Interviewer: The target is the sulfur carrier protein ThiS from an Anaerolineae bacterium: MRPCLWDKDEMSRIHNVPVRVNDKWDVPWREGMTVRDVLTACEFTHHHIVVSVNGDLVPPDEYDSRPVAEGDQVKVVHIIGGG

The starting antibody Fv, numbered sequentially along each chain, heavy (HC) and light (LC), is: VH: QVQLQESGPGLVKPSETLSLTCTVSGGSISKSVDDYGWIRQPPGKGLEWIGSIRSSGDTLYNPSLKSRVTISVDTSKNQFSLKMNSMTAADTAVYYCARMEWKVDKTSGDIVPTGKAYWGQGTLVTVSS VL: QSALTQPPSVSGAPGQRVAISCTGSSANIGAGNYVHWYQQLPRTAPKLLIYGNSNRASGVPDRFSGSQSGTSASLVITGLQPEDEADYFCQSVDYSLDAAVFGTGTKVTVL

Predicted complex (target, then binder):
Amino acid sequence: MRPCLWDKDEMSRIHNVPVRVNDKWDVPWREGMTVRDVLTACEFTHHHIVVSVNGDLVPPDEYDSRPVAEGDQVKVVHIIGGG
Amino acid sequence: QVQLQESGPGLVKPSETLSLTCTVSGGSISKSVDDYGWIRQPPGKGLEWIGSIRSSGDTLYNPSLKSRVTISVDTSKNQFSLKMNSMTAADTAVYYCARMEWKVDKTSGDIVPTGKAYWGQGTLVTVSS
Amino acid sequence: QSALTQPPSVSGAPGQRVAISCTGSSANIGAGNYVHWYQQLPRTAPKLLIYGNSNRASGVPDRFSGSQSGTSASLVITGLQPEDEADYFCQSVDYSLDAAVFGTGTKVTVL
Repeated sequence: MRPCLWDKDEMSRIHNVPVRVNDKWDVPWREGMTVRDVLTACEFTHHHIVVSVNGDLVPPDEYDSRPVAEGDQVKVVHIIGGG
Repeated sequence: QVQLQESGPGLVKPSETLSLTCTVSGGSISKSVDDYGWIRQPPGKGLEWIGSIRSSGDTLYNPSLKSRVTISVDTSKNQFSLKMNSMTAADTAVYYCARMEWKVDKTSGDIVPTGKAYWGQGTLVTVSS
Repeated sequence: QSALTQPPSVSGAPGQRVAISCTGSSANIGAGNYVHWYQQLPRTAPKLLIYGNSNRASGVPDRFSGSQSGTSASLVITGLQPEDEADYFCQSVDYSLDAAVFGTGTKVTVL
């Protein structure tokens, strides 16, 4: 499954620095974008993940409120099993 | 030091509901990035993952148990809980709660396990027919 | 079967090498997921031994090593000691089931 899909024409119109995900994918940045928006854009379907923004761990109850900025580095790891 | 402690009844009648609570001390479930799990082990047998929960309340369950299992979290009490309906003798086991600790590696920036995992001491639940 | 396959038992004399296999499927080993190993002494909770395929947990001697290849993982104990007599379980994540899975367990006996 390709986790990050977006419109190629939309990418060509973006003048800001995208959000980088797992050193592999770019998500177009917009004002007001949250961690949840980045996860949704990359189709992370596993609910049990660990997320960081610029090296800061983000708890799951903060995904909807934690903003991301232009050029932020987001990392996502899938976890399951109390471990 | 983070510690986990199971509590609940050690004896359950057939067809009734098991209710267990795991109390976390030395660390907060609120704002935790970790996954909090329930695992069981029938006497003399192997480990079986039951399910797990996040601080947000999001859950995953073992598909073979999903129809009768509910896991919940109460961050204000720093606890998470297991309910399992329709208990039978086959459900007699030691029940454990557990979590694994995660960090950001300062050199690579990657999210990695710290190599620490926390398990409760376990509580034996006997289903008596 | 939703369990990883391990031999029921292995044995060795002190100082010898023993290896424990953990056999899965393409959904649960080698799919970008990690294998963890737990040591369980009698009447105690499991203790994390190896995490992320090959990393030793804090305080674990270097005679314990883990590896993963194909759809299998292996735990090796060199220089076997009497205190290594325990049950050992592997654990991974099965991405098709969205579930954690444990191995069937291996009893290590020190002769």

Designer: All structures and outcomes here are computed predictions, untested by experiment.

Interviewer: What does HC R99G/I111D, in CDR-H3, do?

Designer: It is predicted to destabilize the complex greatly. Originally, HC Arg99 makes a backbone hydrogen bond with target Gly82, and HC Ile111 lies against target strand residues Val50, Val51, Ser52, Lys75 and Val77. The mutant cannot be placed reliably. Charge on that largely nonpolar patch may be costly, though glycine could also loosen the loop.

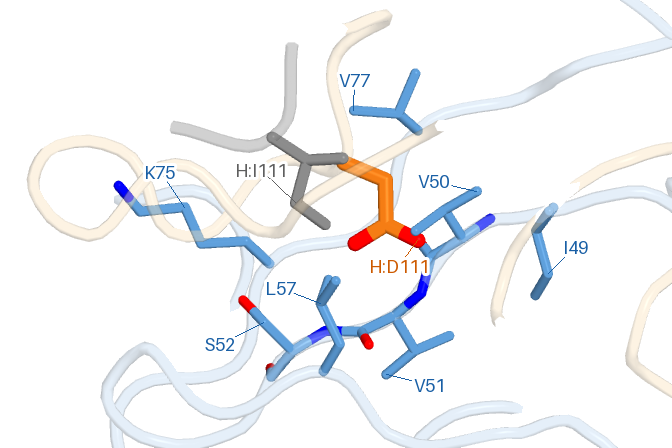
HC I111D near target Val50, Lys75 and Val77, with the old side chain gray, the new one orange and target residues blue. In every panel, a dashed line is a polar contact in that particular model; the text follows the consensus of the predictions, so the two can differ.

Interviewer: And HC I53Q, in CDR-H2?

Designer: The modelled interaction gets weaker. Isoleucine only grazes target His48, and glutamine makes no lasting contact. Elsewhere, HC Lys31 loses its salt bridge to target Glu62 and HC Trp102 leaves target Val50, suggesting an indirect effect on loop positioning.

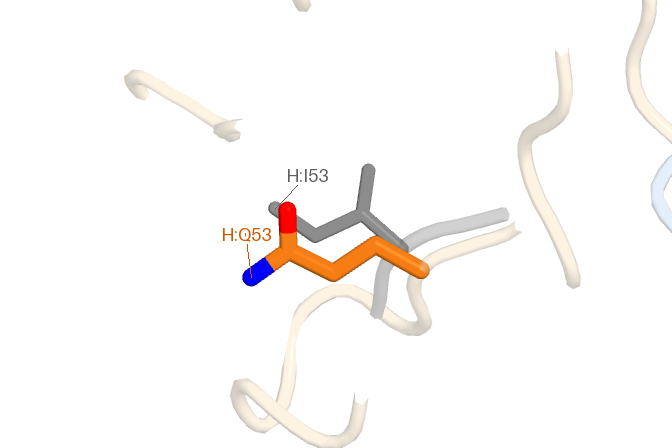
HC I53Q, with no target residue close enough to draw.

Interviewer: What about HC D35T/I111H, in CDR-H1 and CDR-H3?

Designer: The predicted complex is far less stable. HC Asp35 normally hydrogen-bonds to target His48 and the backbone of Gly81 and Gly82, but this mutant has no dependable placement. Threonine may miss those bonds, and polar histidine may suit the target's valines poorly.

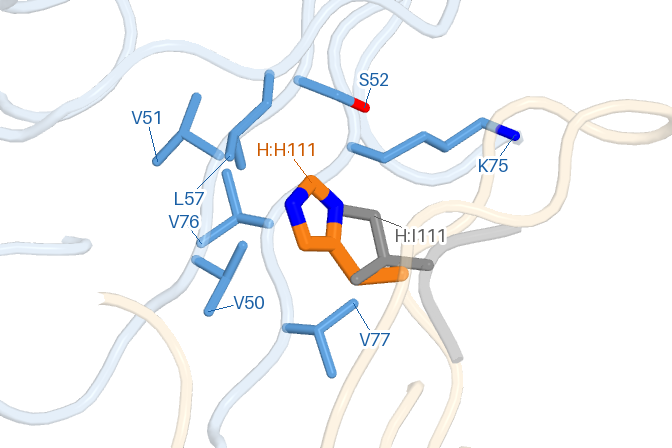
HC I111H beside target Val50, Ser52 and Val77.

Interviewer: How does HC D34E, in CDR-H1, fare?

Designer: It weakens the modelled interaction. Neither acid holds a target contact, but HC Trp49 leaves target Gly81 and HC Asp58 loses its backbone hydrogen bond to target His48. The extra length may shift neighboring loops.

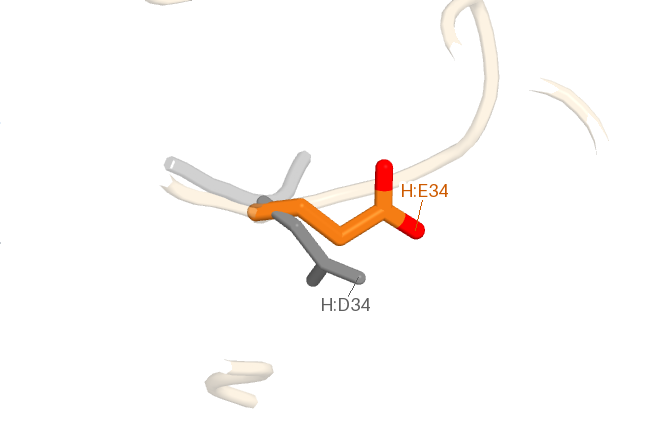
HC D34E, with no target residue within drawing range.

Interviewer: What happens with HC K116F, in CDR-H3?

Designer: It is predicted to stabilize the complex, so this mutant replaces the starting design as the incumbent. Neither residue touches the target steadily, so the benefit looks indirect. HC Ile111 gains target Leu57, HC Arg54 reaches target Ile79, and the HC Ser108 backbone bonds to target Lys75. However, HC Lys31 loses its salt bridge, and HC Asp35 its bonds to target His48 and Gly81.

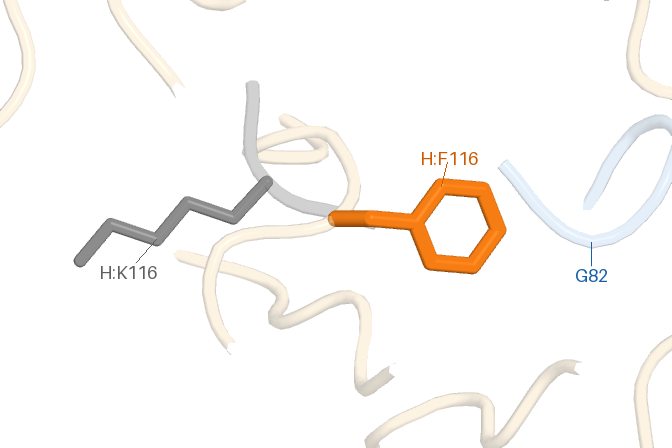
HC K116F near target Gly82.

Interviewer: On that background, what of HC I111L with LC V93I, in CDR-L3?

Designer: The modelled interaction gets much weaker. LC residue 93 keeps target Ile80, while HC Leu111 loses target Ser52 and Leu57. Isoleucine's branching may fit the strands better, but the bulkier LC residue could also be responsible.

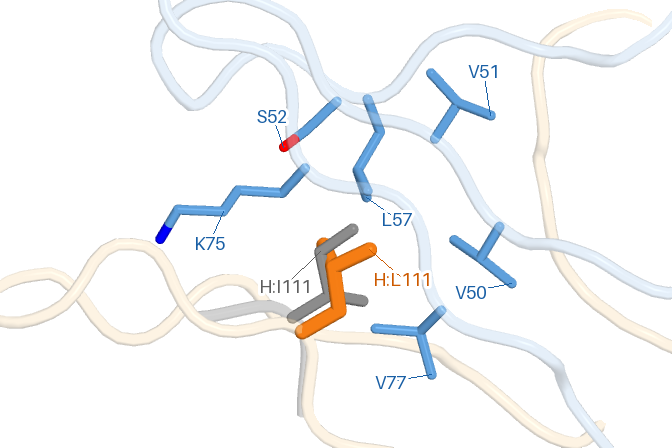
HC I111L among target Val50, Ser52, Leu57 and Val77.

Interviewer: And HC S52N/I111M, in CDR-H2 and CDR-H3?

Designer: A large destabilization is predicted. HC residue 52 has no steady contact before or after, and methionine keeps all of isoleucine's partners. The HC Gly109 backbone switches from target Lys75 to Ser52, but the contacts don't explain so large a loss.

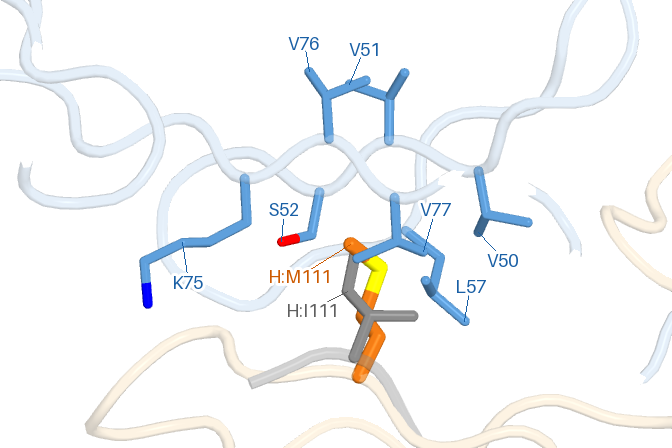
HC I111M beside target Val50, Ser52 and Lys75.

Interviewer: What does HC D58E do in CDR-H2?

Designer: Predicted stability is about the same, and the incumbent stays. Both acids rest against target His47. The longer glutamate adds a hydrogen bond to it, perhaps offset by the cost of shedding water.

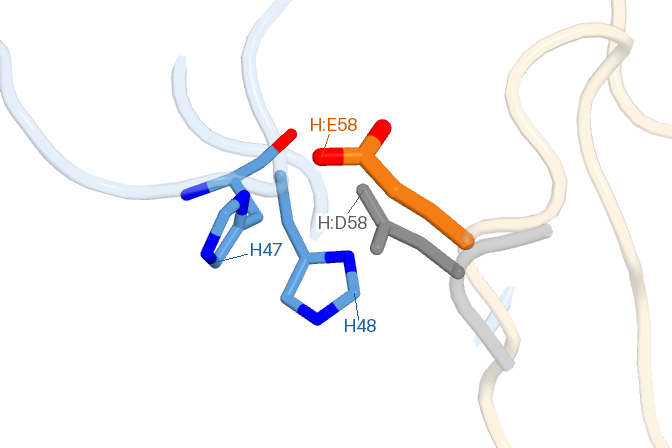
HC D58E near target His47 and His48.

Interviewer: How about HC R54H/M100L, in CDR-H2 and CDR-H3?

Designer: The modelled interaction is essentially unchanged, so neither edit is kept. Histidine preserves arginine's hydrogen bond to the target Ile49 backbone and its Ile79 contact, and adds Pro60. Leucine reaches target Gly82 and Gly83, where methionine has no steady hold, without evident net benefit.

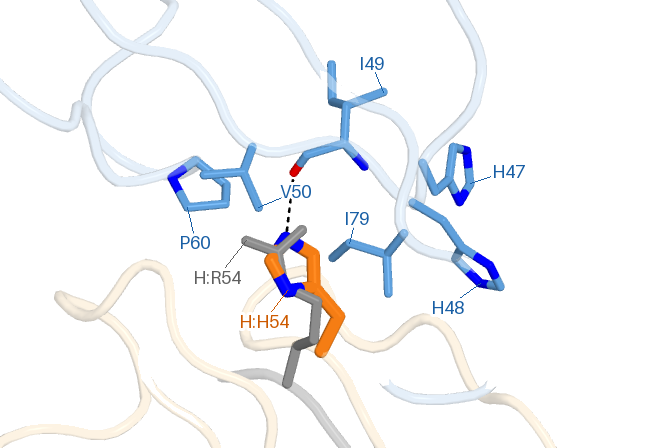
HC R54H with target Ile49, Pro60 and Ile79.

Interviewer: And HC D58A with LC V93T?

Designer: Predicted stability holds level, leaving the incumbent in place. Alanine still meets target His47. Threonine keeps target Ile80 and adds hydrogen bonds to the backbone of Gly81, Gly82 and Gly83. That glycine tail is probably flexible, so pinning it may cost as much as it returns.

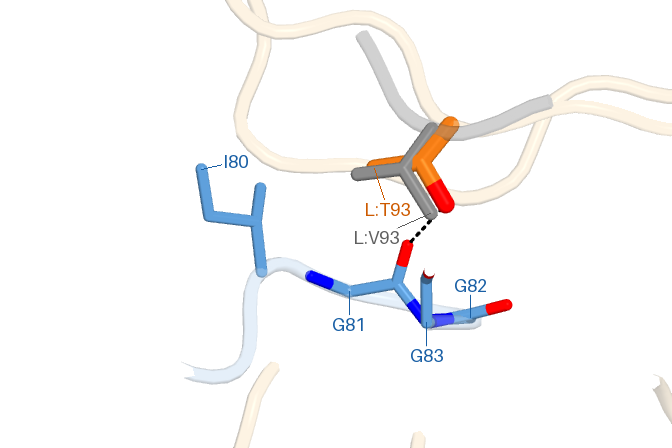
LC V93T beside target Ile80 through Gly83.

Interviewer: What comes of HC D35Y/D58E?

Designer: The modelled interaction gets stronger, and both edits join the incumbent. Where HC Asp35 only meets target Ile79, tyrosine also lies against target His48 and hydrogen-bonds to it. HC Glu58 keeps target His47, adds His48 and bonds to its backbone. Since HC D58E alone is neutral, the gain probably needs tyrosine's ring and hydroxyl, possibly helped by glutamate.

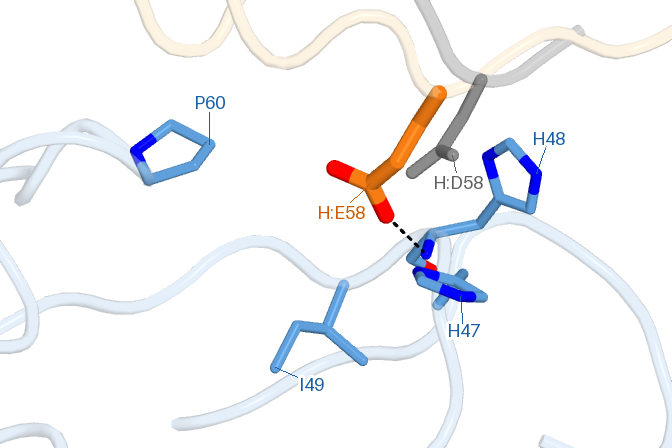
HC D58E with target His47, His48, Ile49 and Pro60.

Interviewer: What about HC S30A/R54L, in CDR-H1 and CDR-H2?

Designer: This pair is predicted to destabilize the complex. HC residue 30 only skims target Asp61 either way. Leucine gives up arginine's bond to the target Ile49 backbone and its Pro60 contact, and HC Tyr35 leaves target His48. Losing a hydrogen-bond donor is the likelier cause, though it isn't isolated.

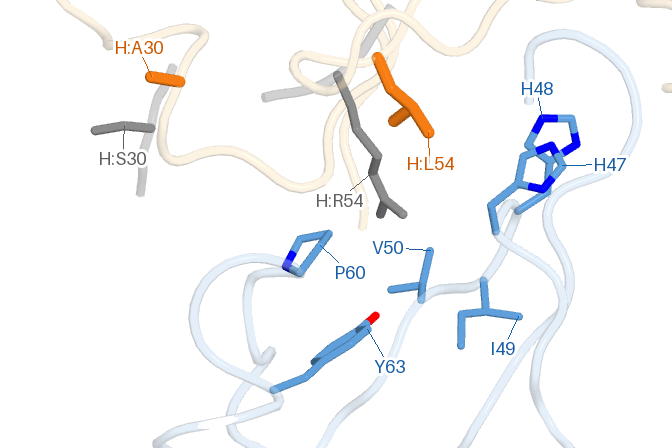
HC S30A/R54L with target His47, His48, Ile49 and Pro60.

Interviewer: And HC V33A/L60E, in the same loops?

Designer: The modelled interaction weakens. HC Val33 covers target Val50 and Leu57, whereas alanine merely brushes target Val58 through Pro60. HC Glu60 keeps leucine's partners, target His48 and Ile80, and bonds to the Gly81 backbone, but HC Tyr35 loses target His48. Either edit could be responsible.

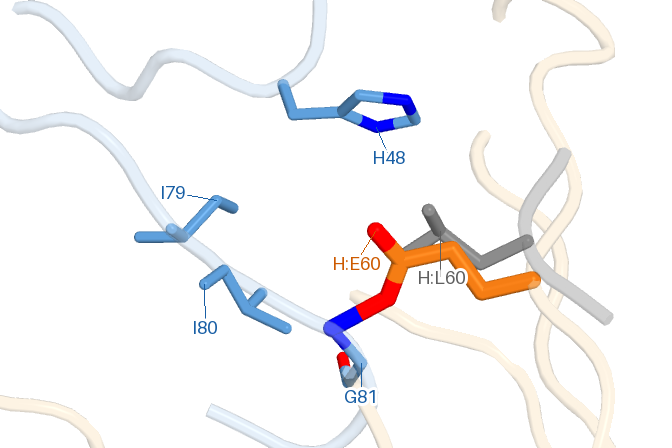
HC L60E near target His48, Ile80 and Gly81.

Interviewer: How does HC V33A/R54N compare with the incumbent?

Designer: Its predicted complex is less stable. Alanine again loses valine's close fit against target Val50 and Leu57. Asparagine misses the target Ile49 backbone and scarcely reaches Pro60. Both side chains may be too short.

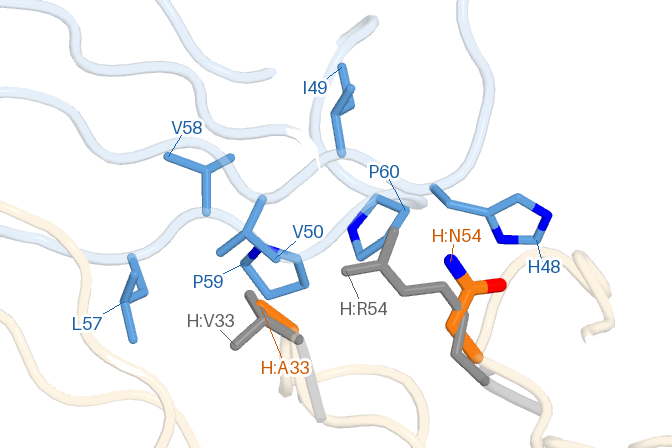
HC V33A/R54N with target Ile49, Val50, Leu57 and Pro60.

Interviewer: What of LC D98E, in CDR-L3?

Designer: It makes no real difference to the modelled interaction and isn't kept. Glutamate stays against target Ile80 but drops aspartate's bond to the Gly81 backbone, suggesting that bond matters little.

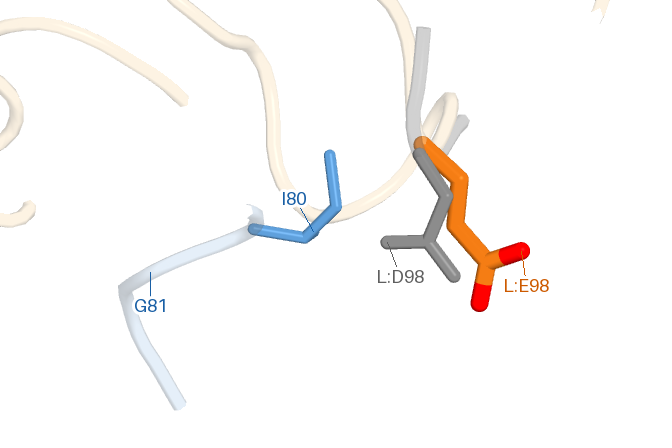
LC D98E beside target Ile80 and Gly81.

Interviewer: And HC R54K/I111G?

Designer: That is predicted to destabilize the complex severely, and no trustworthy arrangement emerges. Glycine removes the side chain covering the target's valine patch, while lysine may not reproduce arginine's bond to target Ile49. Their effects can't be separated.

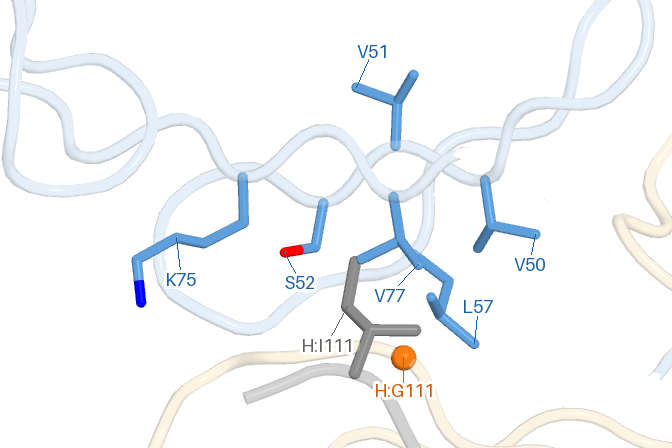
HC I111G facing target Val50, Val51, Leu57 and Val77.

Interviewer: What does HC L60E do alone?

Designer: The modelled interaction gets weaker. Glutamate hydrogen-bonds to target His48 and touches Gly81, but loses leucine's contact with Ile80. HC Tyr35 also loses its bond to target His48, as in the earlier mutant with this edit, so the acid may disturb that pairing.

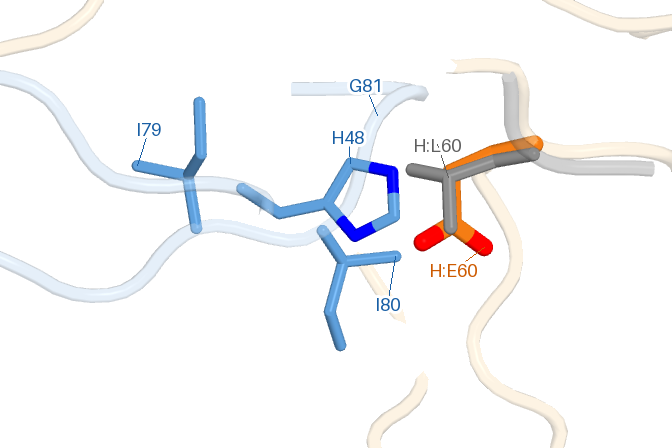
HC L60E with target His48, Ile79, Ile80 and Gly81.

Interviewer: And HC E58D with LC Y95D, in CDR-L3?

Designer: Predicted stability hardly moves, so the incumbent stands. HC Asp58 keeps target His47 but releases His48. LC Asp95 trades tyrosine's contact with target Ile80 for a bond to the Gly81 backbone. Both sites seem tolerant, unless the edits offset each other.

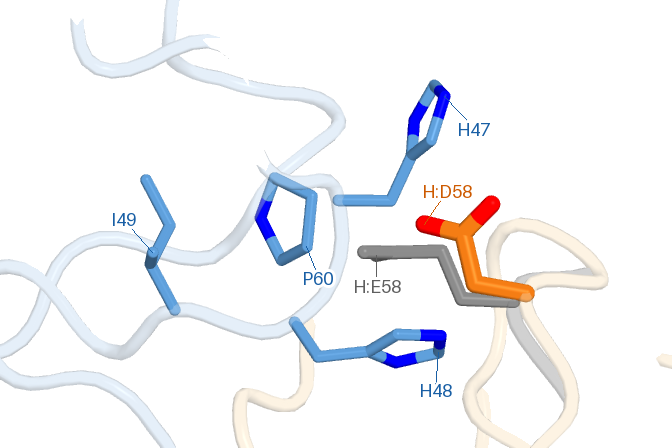
HC E58D near target His47 and His48.

Interviewer: Which design is best overall?

Designer: The one carrying HC D35Y/D58E/K116F, with a confidently modelled interface and a complex predicted to be far more stable than at the start: VH: QVQLQESGPGLVKPSETLSLTCTVSGGSISKSVDYYGWIRQPPGKGLEWIGSIRSSGETLYNPSLKSRVTISVDTSKNQFSLKMNSMTAADTAVYYCARMEWKVDKTSGDIVPTGFAYWGQGTLVTVSS VL: QSALTQPPSVSGAPGQRVAISCTGSSANIGAGNYVHWYQQLPRTAPKLLIYGNSNRASGVPDRFSGSQSGTSASLVITGLQPEDEADYFCQSVDYSLDAAVFGTGTKVTVL

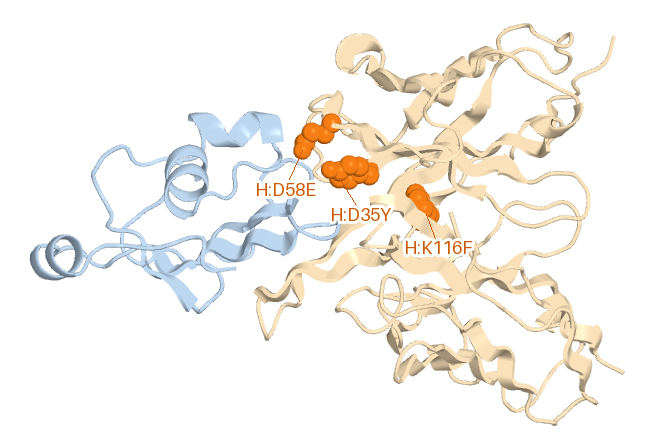
The whole final complex, with the target pale blue, the binder pale orange and the HC D35Y/D58E/K116F side chains as orange spheres.

Interviewer: What does this target want from a binder?

Designer: The predictions favor nonpolar cover for the target patch around Val50, Leu57 and Val77, supplied by HC Ile111, Val33, Trp102 and Val104, with HC Asp110 pairing with target Lys75 alongside. Every mutant replacing HC Ile111 fares far worse, although each carries a second edit.

Around target His48, they favor tyrosine at HC 35, leucine at HC 60, and a donor at HC 54 that reaches the target Ile49 backbone, such as arginine or histidine. Phenylalanine at HC 116 helps, apparently indirectly, while HC 58 is tolerant.

They argue against glutamate at HC 60 and, less directly, against shrinking HC Val33. HC Asp34 and Ile53 are best retained despite making little or no contact, and extra hydrogen bonds to the target's glycine tail bring no clear predicted gain.